# Editing an antibody Fv against antibiotic biosynthesis monooxygenase

The target, antibiotic biosynthesis monooxygenase from Bacteroidota: MQVVLIDRFVVPAAAKAEFLERANINRDFIKHLPGFVEDNAYEEAGETDSRIVTVAVWADEDAFKKARIAVTEEYKRQNFDVAELIKRLHIQMERGIYKRLER

The starting Fv, numbered sequentially along each chain: VH: QVQLLESGAELARPGASVKLSCKASGYDFAEDWIQWVRQRPGQGLEWIGAIFPGRGNTRYSQKFKGKATLTADTSSSTASMQLSSLASEDSAVYYCARDEYGLGYWGQGTSVTVSS VL: DIQMTQSPSSLSASLGGKVTITCKANQDIFEELAWYQHKPGKGPRLLIYYADNLQSGISSRFSGSGSGRDYSFSISNLEPEDAATYYCLQDFSNRYTFGGGTKLEIK

Predicted complex (target, then binder):
């Protein structure tokens, strides 16, 4: 059964360019991981901030768990600190993990 | 098999410096972070810092900035930590660990004793 | 830096029993948390990584769970060799933080 990771961000307008550059590095990385199905990103732009949602679909729970770990290890290799980015840019982040509802 | 072999016990005077080493084998030393951790007598584990040997990137706990200096030599597969301006509070067991899906491989620990 | 509050600081339990240890972070760490066993005279030993993944070679009597800020670690069917100090470690930030530790005594 597919697993869907949905991340929701509130990104200050001044931080948007740096946020998207970083997010796109990660989105390019996950496309090569086993069990990757698809990835989409959506924006609701505002004057002072943007609400951005990323949706990543994985073939099953095992693929999803392995992908989370692989992303963490890749961030370490890149010397990238997610906690630092969120704090410095005043980003709000929420993560949800979903399963596809069948009709 | 992965091994991390740490240097031998150190006895130092206050104000001195020591250099601890951690020799890695059984994996690609340049491609994984080495984490450094200490335990003072009767205390919990404390994270000191980390180094990525292939590129030399370092991170330090705020507490250990200026105290610890991390280096790595990929030709000898050896990570090193220099502890400077030693004080009695620096008496502890110091560990290195390979960071690959958690800290799964640890050195045996190096005891540092600082006494006048 | 991210603060980890580990509870309890010590506990005693009987052979064959079960114990649970908790760690609470002062912010979301998105399951980037590991559990370690430490015995005197030895280097620490990784038990659980990424909150709920059992390390290779570690007994399935050890388990982890949690999300957000709240994480738990359990040992079932306690054996004498389980007497040790246990630590959580967050690695969400590149500046790692240990919990204060839990000393487990088997009576």
């Amino acid at each position: 059964m597919q697993v869907v990771l949905i991340d929701r961000f509130v990104v200050p307008a001044a931080a948007k360019a740096e946020f998207l550059e970083r997010a796109n590095i990660n989105r390019d990385f996950i496309k090569h991981l086993p069990g990757f199905v698809e990835d989409n990103a959506y924006e609701e732009a505002g004057e002072t901030d943007s609400r951005i949602v990323t949706v990543a679909v994985w073939a099953d729970e095992d693929a999803f768990k392995k992908a989370r770990i692989a992303v963490t290890e890749e961030y370490k290799r890149q010397n990238f600190d997610v906690a630092e980015l969120i704090k410095r840019l005043h980003i709000q982040m929420e993560r949800g993990i979903y399963k596809r509802l069948e009709r | 098999q992965v091994q991390l072999l740490e240097s031998g016990a150190e006895l130092a005077r206050p104000g001195a410096s020591v250099k601890l080493s951690c020799k890695a084998s059984g994996y690609d030393f340049a491609e994984d972070w080495i984490q450094w951790v200490r335990q003072r007598p009767g205390q919990g584990l404390e994270w000191i810092g980390a180094i990525f040997p292939g590129r030399g990137n370092t991170r330090y706990s705020q507490k250990f900035k200026g105290k610890a200096t991390l280096t790595a030599d990929t030709s000898s597969s050896t990570a090193s930590m220099q502890l400077s301006s030693l004080a009695s509070e620096d008496s502890a067991v110091y560990y290195c660990a390979r960071d690959e899906y958690g800290l799964g491989y640890w050195g045996q620990g190096t005891s540092v004793t600082v006494s006048s | 830096d991210i603060q980890m509050t580990q509870s309890p600081s010590s506990l005693s339990a009987s052979l064959g029993g079960k114990v649970t240890i908790t760690c609470k972070a002062n912010q979301d760490i998105f399951e980037e948390l590991a559990w370690y066993q430490h015995k005197p005279g030895k280097g620490p030993r990784l038990l659980i990584y990424y909150a709920d993944n059992l390390q290779s070679g570690i007994s399935s009597r050890f388990s982890g769970s949690g999300s957000g800020r709240d994480y738990s670690f359990s040992i079932s069917n306690l054996e004498p060799e389980d007497a040790a100090t246990y630590y959580c470690l967050q690695d969400f930030s590149n500046r790692y933080t240990f919990g204060g530790g839990t000393k487990l005594e088997i009576k």

All structures and outcomes here are computed predictions about the binding interface, not measurements.

## 1. VL F30M

VL Phe30, in CDR-L1, rests against Met93 and Arg95 on a target strand. Could F30M weaken the interaction?

Yes, it likely weakens it greatly. Methionine still touches target Met93 and makes a backbone hydrogen bond to Arg68, but it loses Arg95. A flexible chain probably covers this patch less well than a flat ring. The starting design remains the parent.

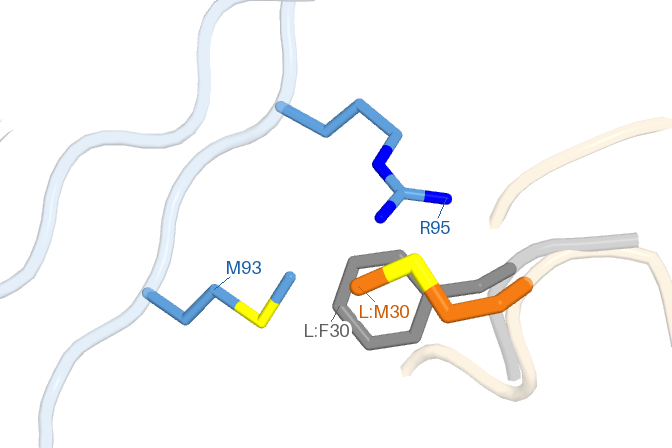
VL F30M beside target Met93 and Arg95, with the old side chain gray, the new one orange and target residues blue. Each close-up shows one of several predicted models, with close polar atoms joined by dashes; the discussion ignores those that don't recur across predictions.

## 2. VH E100N

VH Glu100, in CDR-H3, only grazes target Glu73. What does E100N do to affinity?

It lowers the predicted affinity. Asparagine removes a negative charge near an acidic residue, yet makes the same faint contact. The contacts do not explain the decline, and the edit is dropped.

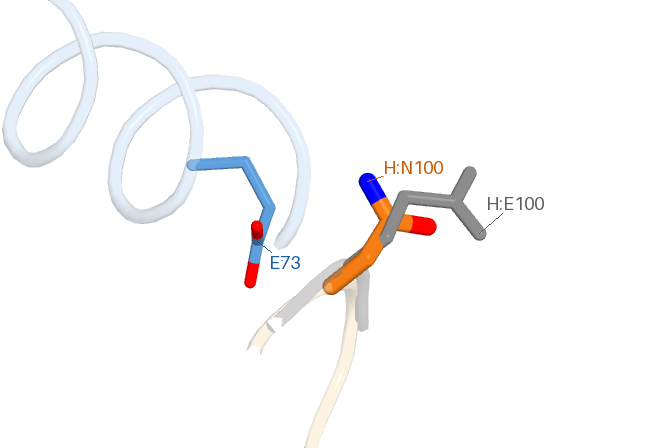
VH E100N beside target Glu73.

## 3. VH R55F

VH Arg55, in CDR-H2, hydrogen-bonds to the backbone of target Arg77. What happens to affinity when R55F is introduced?

Predicted affinity falls sharply. The variant cannot be placed reliably on the target, so its contacts are unknown. Phenylalanine has no side-chain donor to offer a backbone carbonyl, which may be the cause. VH Arg55 stays.

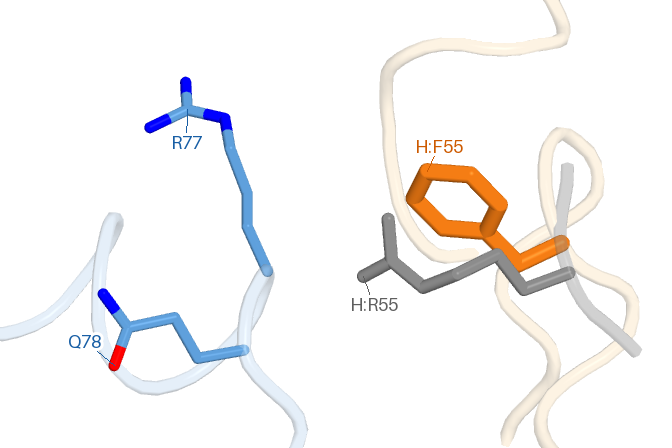
VH R55F beside target Arg77 and Gln78.

## 4. VL Y96F

VL Tyr96, in CDR-L3, lightly brushes target Lys76. Is Y96F an upgrade over the parent for binding?

No, it is a predicted downgrade. Phenylalanine has no consistent target contact, and the salt bridge from VL Asp91 to target Lys76 disappears. The edit may disturb its neighbors, though the lost bridge need not be the cause. The parent is unchanged.

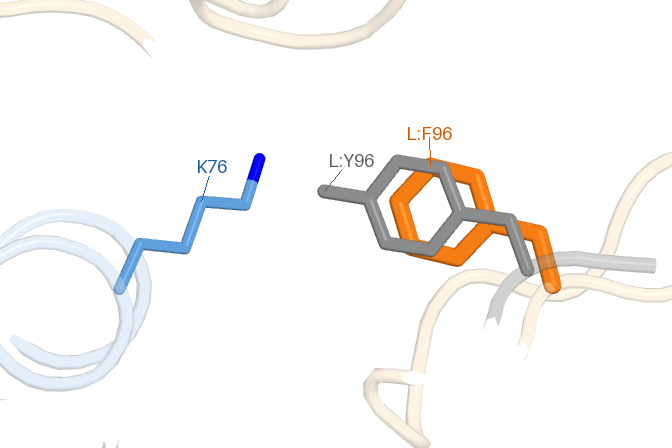
VL Y96F beside target Lys76.

## 5. VH E100K

E100K reverses the charge of VH Glu100, which sits at the edge of contact with target Glu73. Relative to the parent, should it raise or lower binding?

It most likely raises it. Lysine also just grazes Glu73, with no salt bridge, so attraction at a distance is a plausible reason. Since neutral asparagine fares worse than glutamate, removing the acid does not seem to be enough. This variant becomes the parent.

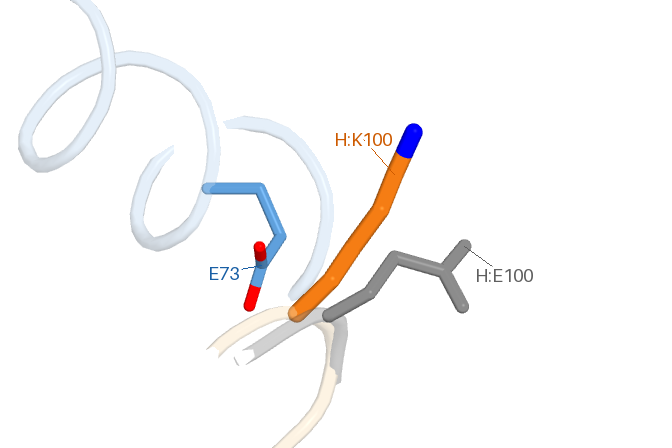
VH E100K beside target Glu73.

## 6. VL D91E

VL Asp91, in CDR-L3, forms a salt bridge with target Lys76. Could lengthening it with D91E weaken the interaction?

That is unlikely; binding should stay similar. Glutamate makes only faint contact with Lys76, so the bridge appears to matter little, perhaps because VH Asp99 also pairs with that lysine. The edit is not kept.

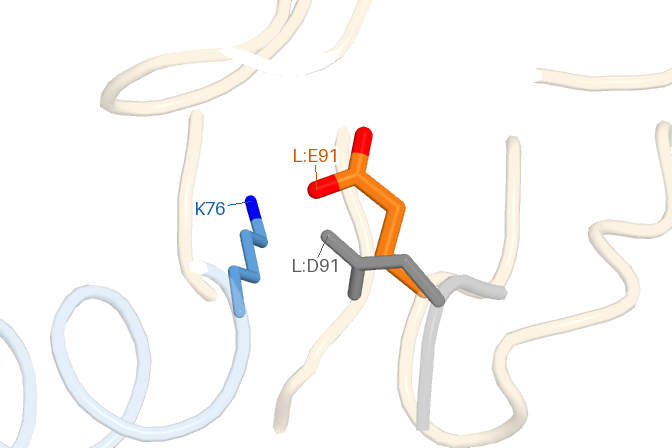
VL D91E beside target Lys76.

## 7. VH R59Q

VH Arg59, in CDR-H2, hydrogen-bonds to target Asn79 in the starting design but only skims it in the parent. What does R59Q do to affinity?

It leaves predicted affinity about the same. Glutamine skims Asn79 too, while VH Asn57 stops packing against that residue. Neither arginine's charge nor the lost packing seems important in this parent, which is retained.

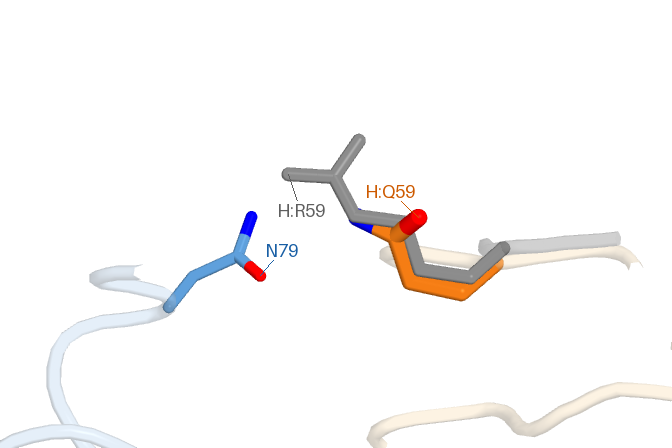
VH R59Q beside target Asn79.

## 8. VL Y96L

What happens to affinity when Y96L replaces VL Tyr96, with its slight contact to target Lys76, by a branched aliphatic side chain?

Predicted affinity holds steady. Leucine makes no lasting target contact, which suggests that neither the ring nor the hydroxyl is essential. The contacts leave it unclear why leucine is tolerated when phenylalanine, on the earlier parent, is not. VL Tyr96 stays.

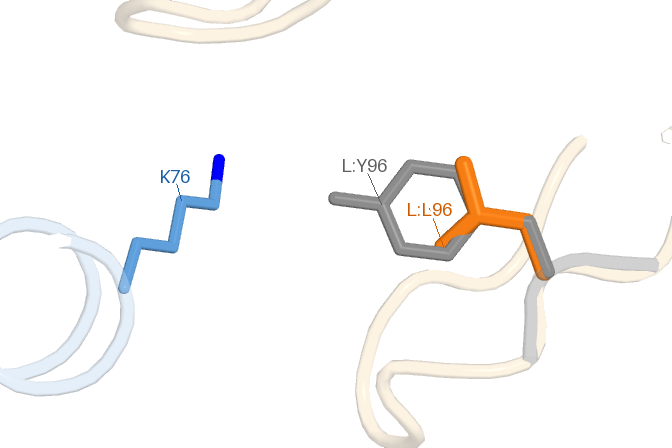
VL Y96L beside target Lys76.

## 9. VH E31D

VH Glu31, in CDR-H1, only just reaches target Arg77. Is E31D an upgrade over the parent for binding?

No, it is a sideways move in the prediction. The shorter acid keeps the charge but has no stable target contact. So marginal a contact probably contributes little, and the parent stands.

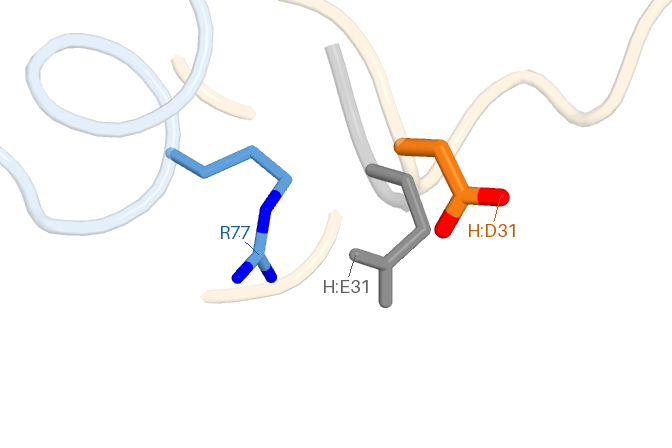
VH E31D beside target Arg77.

## 10. VL S93T

VL Ser93, in CDR-L3, lightly touches target Asp81 and Ala83. Relative to the parent, should S93T raise or lower binding?

It most likely lowers it, by a wide margin. Threonine holds no target contact, and the pose shifts. VL Phe30 leaves target Met93 and Arg95, and VH Asp99 stops packing on Lys76. In exchange, VH Glu31 and VH Phe52 engage target Arg77, and VL Tyr50 meets Glu73.

Threonine's extra methyl may crowd or reshape the loop, at a cost these new contacts do not repay. The edit is dropped.

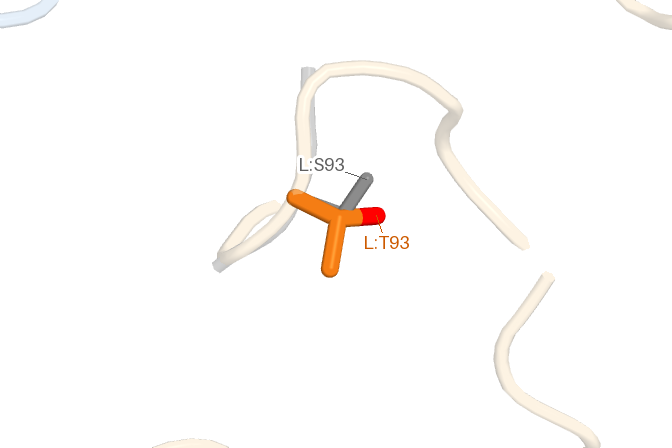
VL S93T, with the parent overlaid on the new pose and no target residue near enough to draw.

## 11. VL F30S

F30S puts a small polar residue where VL Phe30 lies against target Met93 and Arg95. Could it weaken the interaction?

Yes, it likely does. Serine merely brushes target Arg68. VH Glu31 and VH Phe52 again engage target Arg77, but VL Glu32 loses its hydrogen bond to Thr72, and VH Asn57 and VH Asp99 lose their packing on Asn79 and Lys76.

Together with the methionine variant, this suggests that the strand patch favors a broad ring. VL Phe30 stays.

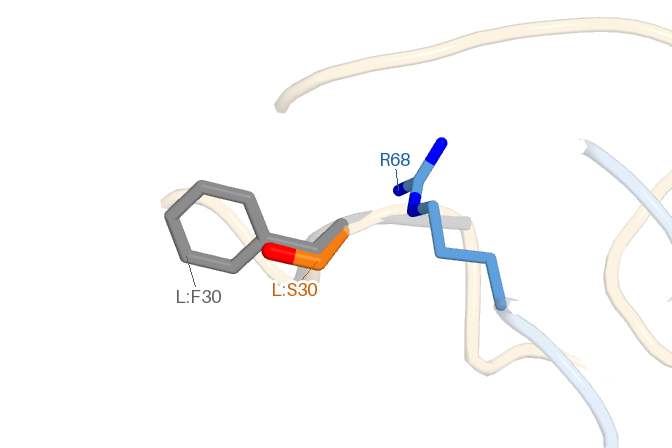
VL F30S near target Arg68, with the parent overlaid on the new pose.

## 12. VH R59V

R59V swaps VH Arg59, which skims target Asn79, for a short nonpolar residue. What does it do to affinity?

Predicted affinity is essentially unchanged. Valine makes no regular contact with the target. As with glutamine, the likely reason is that arginine contributes little in this parent. The edit is not carried forward.

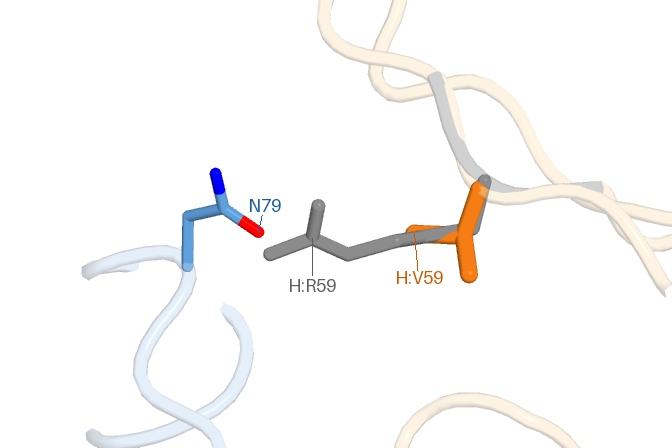
VH R59V beside target Asn79.

## 13. VL F92L

VL Phe92, in CDR-L3, packs against Val82 and Ala83 on a target helix. What happens to affinity when F92L is introduced?

Predicted affinity falls. Leucine fails to hold the patch, VL Phe30 leaves target Met93 and Arg95, and VL Glu32 loses its hydrogen bond to Thr72. VH Glu31 gains a salt bridge to target Arg77, and VL Tyr50 packs on Glu73, but VH Asp99 now sits close to that like-charged glutamate.

The ring's size and shape probably help seat the whole VL side, so VL Phe92 stays.

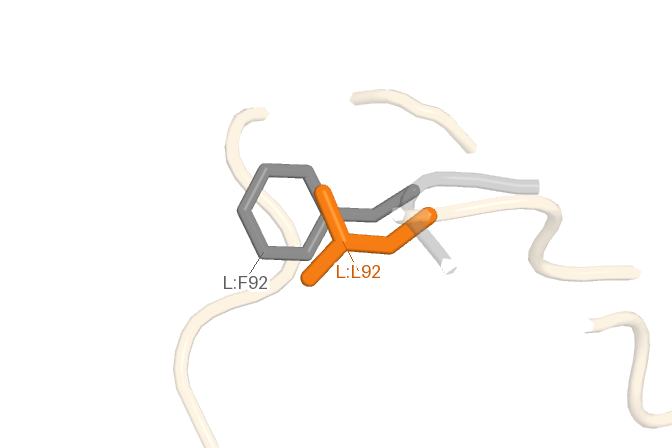
VL F92L, with the parent overlaid on the new pose and no target residue near enough to draw.

## 14. VL Y96E

Y96E places an acid where VL Tyr96 brushes the positively charged target Lys76. Is it an upgrade over the parent for binding?

No, it is a large predicted downgrade. Glutamate finds no stable partner on the target. VH Trp33 loses its hydrogen bond to the backbone of target Lys76, while VH Asp99 and VH Asn57 stop packing on Lys76 and Asn79.

These losses all fall on VH, so the charge may unsettle the region where the two chains meet. The edit is dropped.

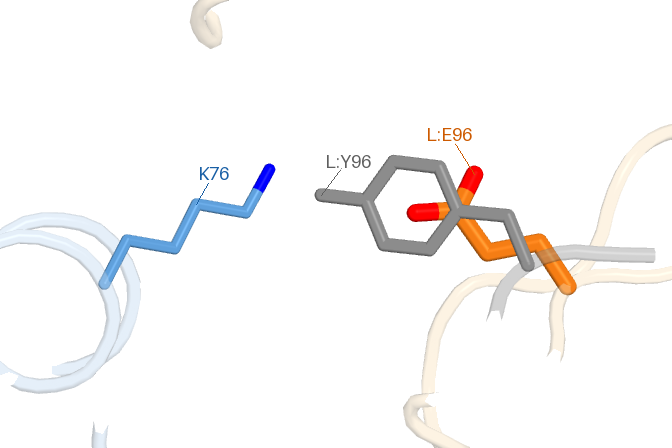
VL Y96E beside target Lys76.

## 15. VH R59Y

R59Y puts an aromatic ring where VH Arg59 makes its faint contact with target Asn79. Relative to the parent, should it raise or lower binding?

It most likely lowers it. Tyrosine packs on target Asn79 and hydrogen-bonds to both its side chain and backbone, and VL Tyr96 gains a hydrogen bond to Lys76. However, VH Trp33 loses its packing on Asn79, and VH Asp99 loses its packing on Lys76 and approaches the acidic Glu73.

Unlike glutamine or valine, the rigid ring may win contacts at the expense of more useful ones nearby. The parent is unchanged.

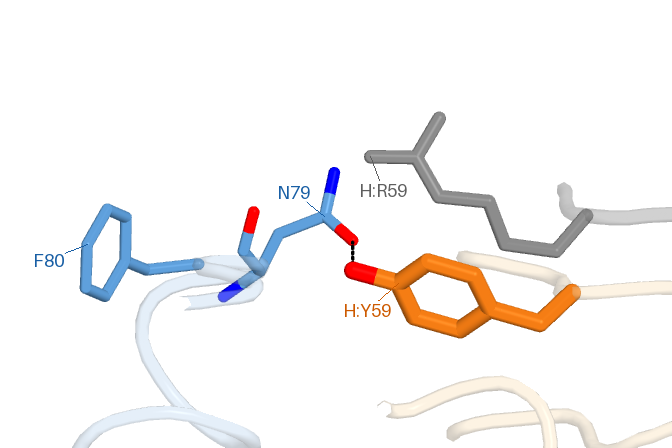
VH R59Y beside target Asn79 and Phe80.

## 16. VL N94L

VL Asn94, in CDR-L3, packs on target Asp81 and bonds to it through its own backbone. Could N94L weaken the interaction?

That is unlikely; it should strengthen it. Leucine keeps the backbone hydrogen bond and spreads across target Asn79, Phe80 and Asp81. VH Arg59 gains a salt bridge to Asp81 and a hydrogen bond to the backbone of Asn79, though VH Asp99 loses its packing on Lys76.

The nonpolar side chain probably fits this target loop more closely and helps bring the arginine into play. This variant becomes the parent.

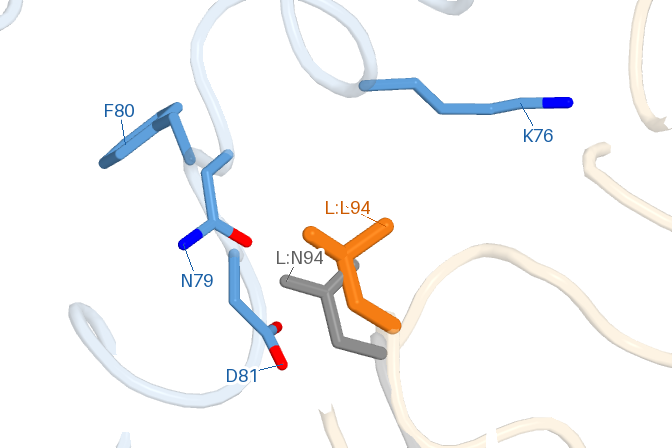
VL N94L beside target Lys76, Asn79, Phe80 and Asp81.

## 17. VL D91V

D91V removes the acid that VL Asp91 uses to pair with target Lys76. What does it do to affinity?

It leaves predicted affinity about where it is. Valine has no steady hold on the target, and VL Leu94 loses contact with target Phe80, but VH Asp99 packs on Lys76 again. Like the glutamate variant, this suggests that the bridge from VL is dispensable. The parent is retained.

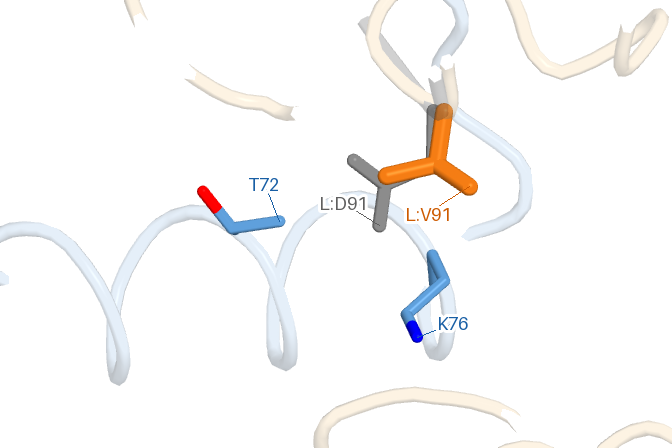
VL D91V beside target Thr72 and Lys76.

## 18. VL Y96A

What happens to affinity when Y96A trims VL Tyr96, on the fringe of target Lys76, down to a methyl group?

Predicted affinity falls steeply. Alanine makes no dependable target contact, but neither does the tolerated leucine, so contacts alone do not explain it. The position may need uncharged bulk of a suitable shape to support the binding loops. The edit is dropped.

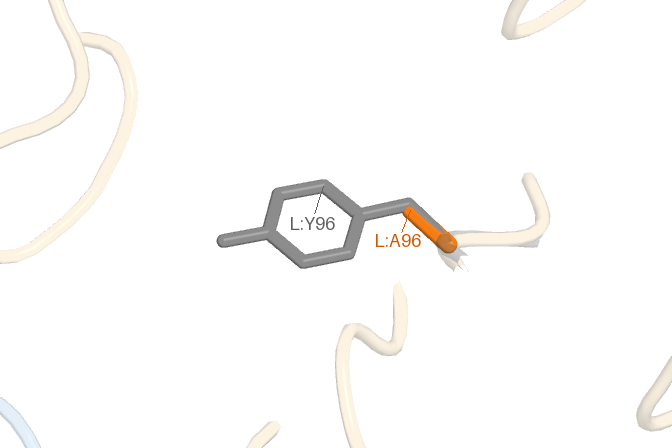
VL Y96A, with the parent overlaid on the new pose and no target residue near enough to draw.

## The best design

The best design carries VH E100K and VL N94L. It is predicted to bind far better than the start, with a confidently modelled interface.

Its sequence: VH: QVQLLESGAELARPGASVKLSCKASGYDFAEDWIQWVRQRPGQGLEWIGAIFPGRGNTRYSQKFKGKATLTADTSSSTASMQLSSLASEDSAVYYCARDKYGLGYWGQGTSVTVSS VL: DIQMTQSPSSLSASLGGKVTITCKANQDIFEELAWYQHKPGKGPRLLIYYADNLQSGISSRFSGSGSGRDYSFSISNLEPEDAATYYCLQDFSLRYTFGGGTKLEIK

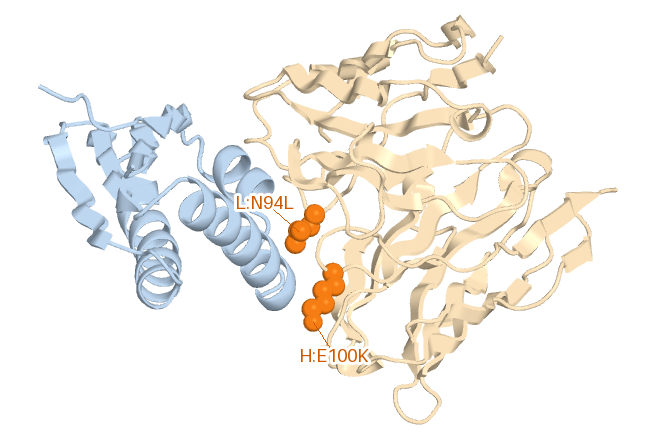
The whole final complex, with the target pale blue, the binder pale orange and the side chains that differ from the start as orange spheres.

## What this target wants from a binder

The predictions favor aromatic rings at VL 30, against target Met93 and Arg95, and at VL 92, against Val82 and Ala83. They favor leucine at VL 94, across the target's Asn79–Asp81 loop, arginine at VH 55, bonding to the Arg77 backbone, and a positive charge at VH 100, near Glu73.

Other contacts persist but are not tested by any edit. VH Trp33 and VH Asp99 hold target Lys76, and VH Tyr101 and VL Tyr50 pack on Ile69. VL Glu31 and VL Asp52 pair with target Arg68 and Lys65, and VL Glu32 bonds to Thr72.

VL 91, VH 31 and VH 59 tolerate some change, although the VH 59 variants all predate the arginine's salt bridge to target Asp81. The predictions favor keeping serine at VL 93 and tyrosine or leucine at VL 96, even though these hardly touch the target.

They disfavor losing either ring at VL 30 or VL 92, and they disfavor phenylalanine at VH 55, tyrosine at VH 59, asparagine at VH 100, threonine at VL 93, and alanine, glutamate or phenylalanine at VL 96. New contacts appear to help only when the important existing ones survive.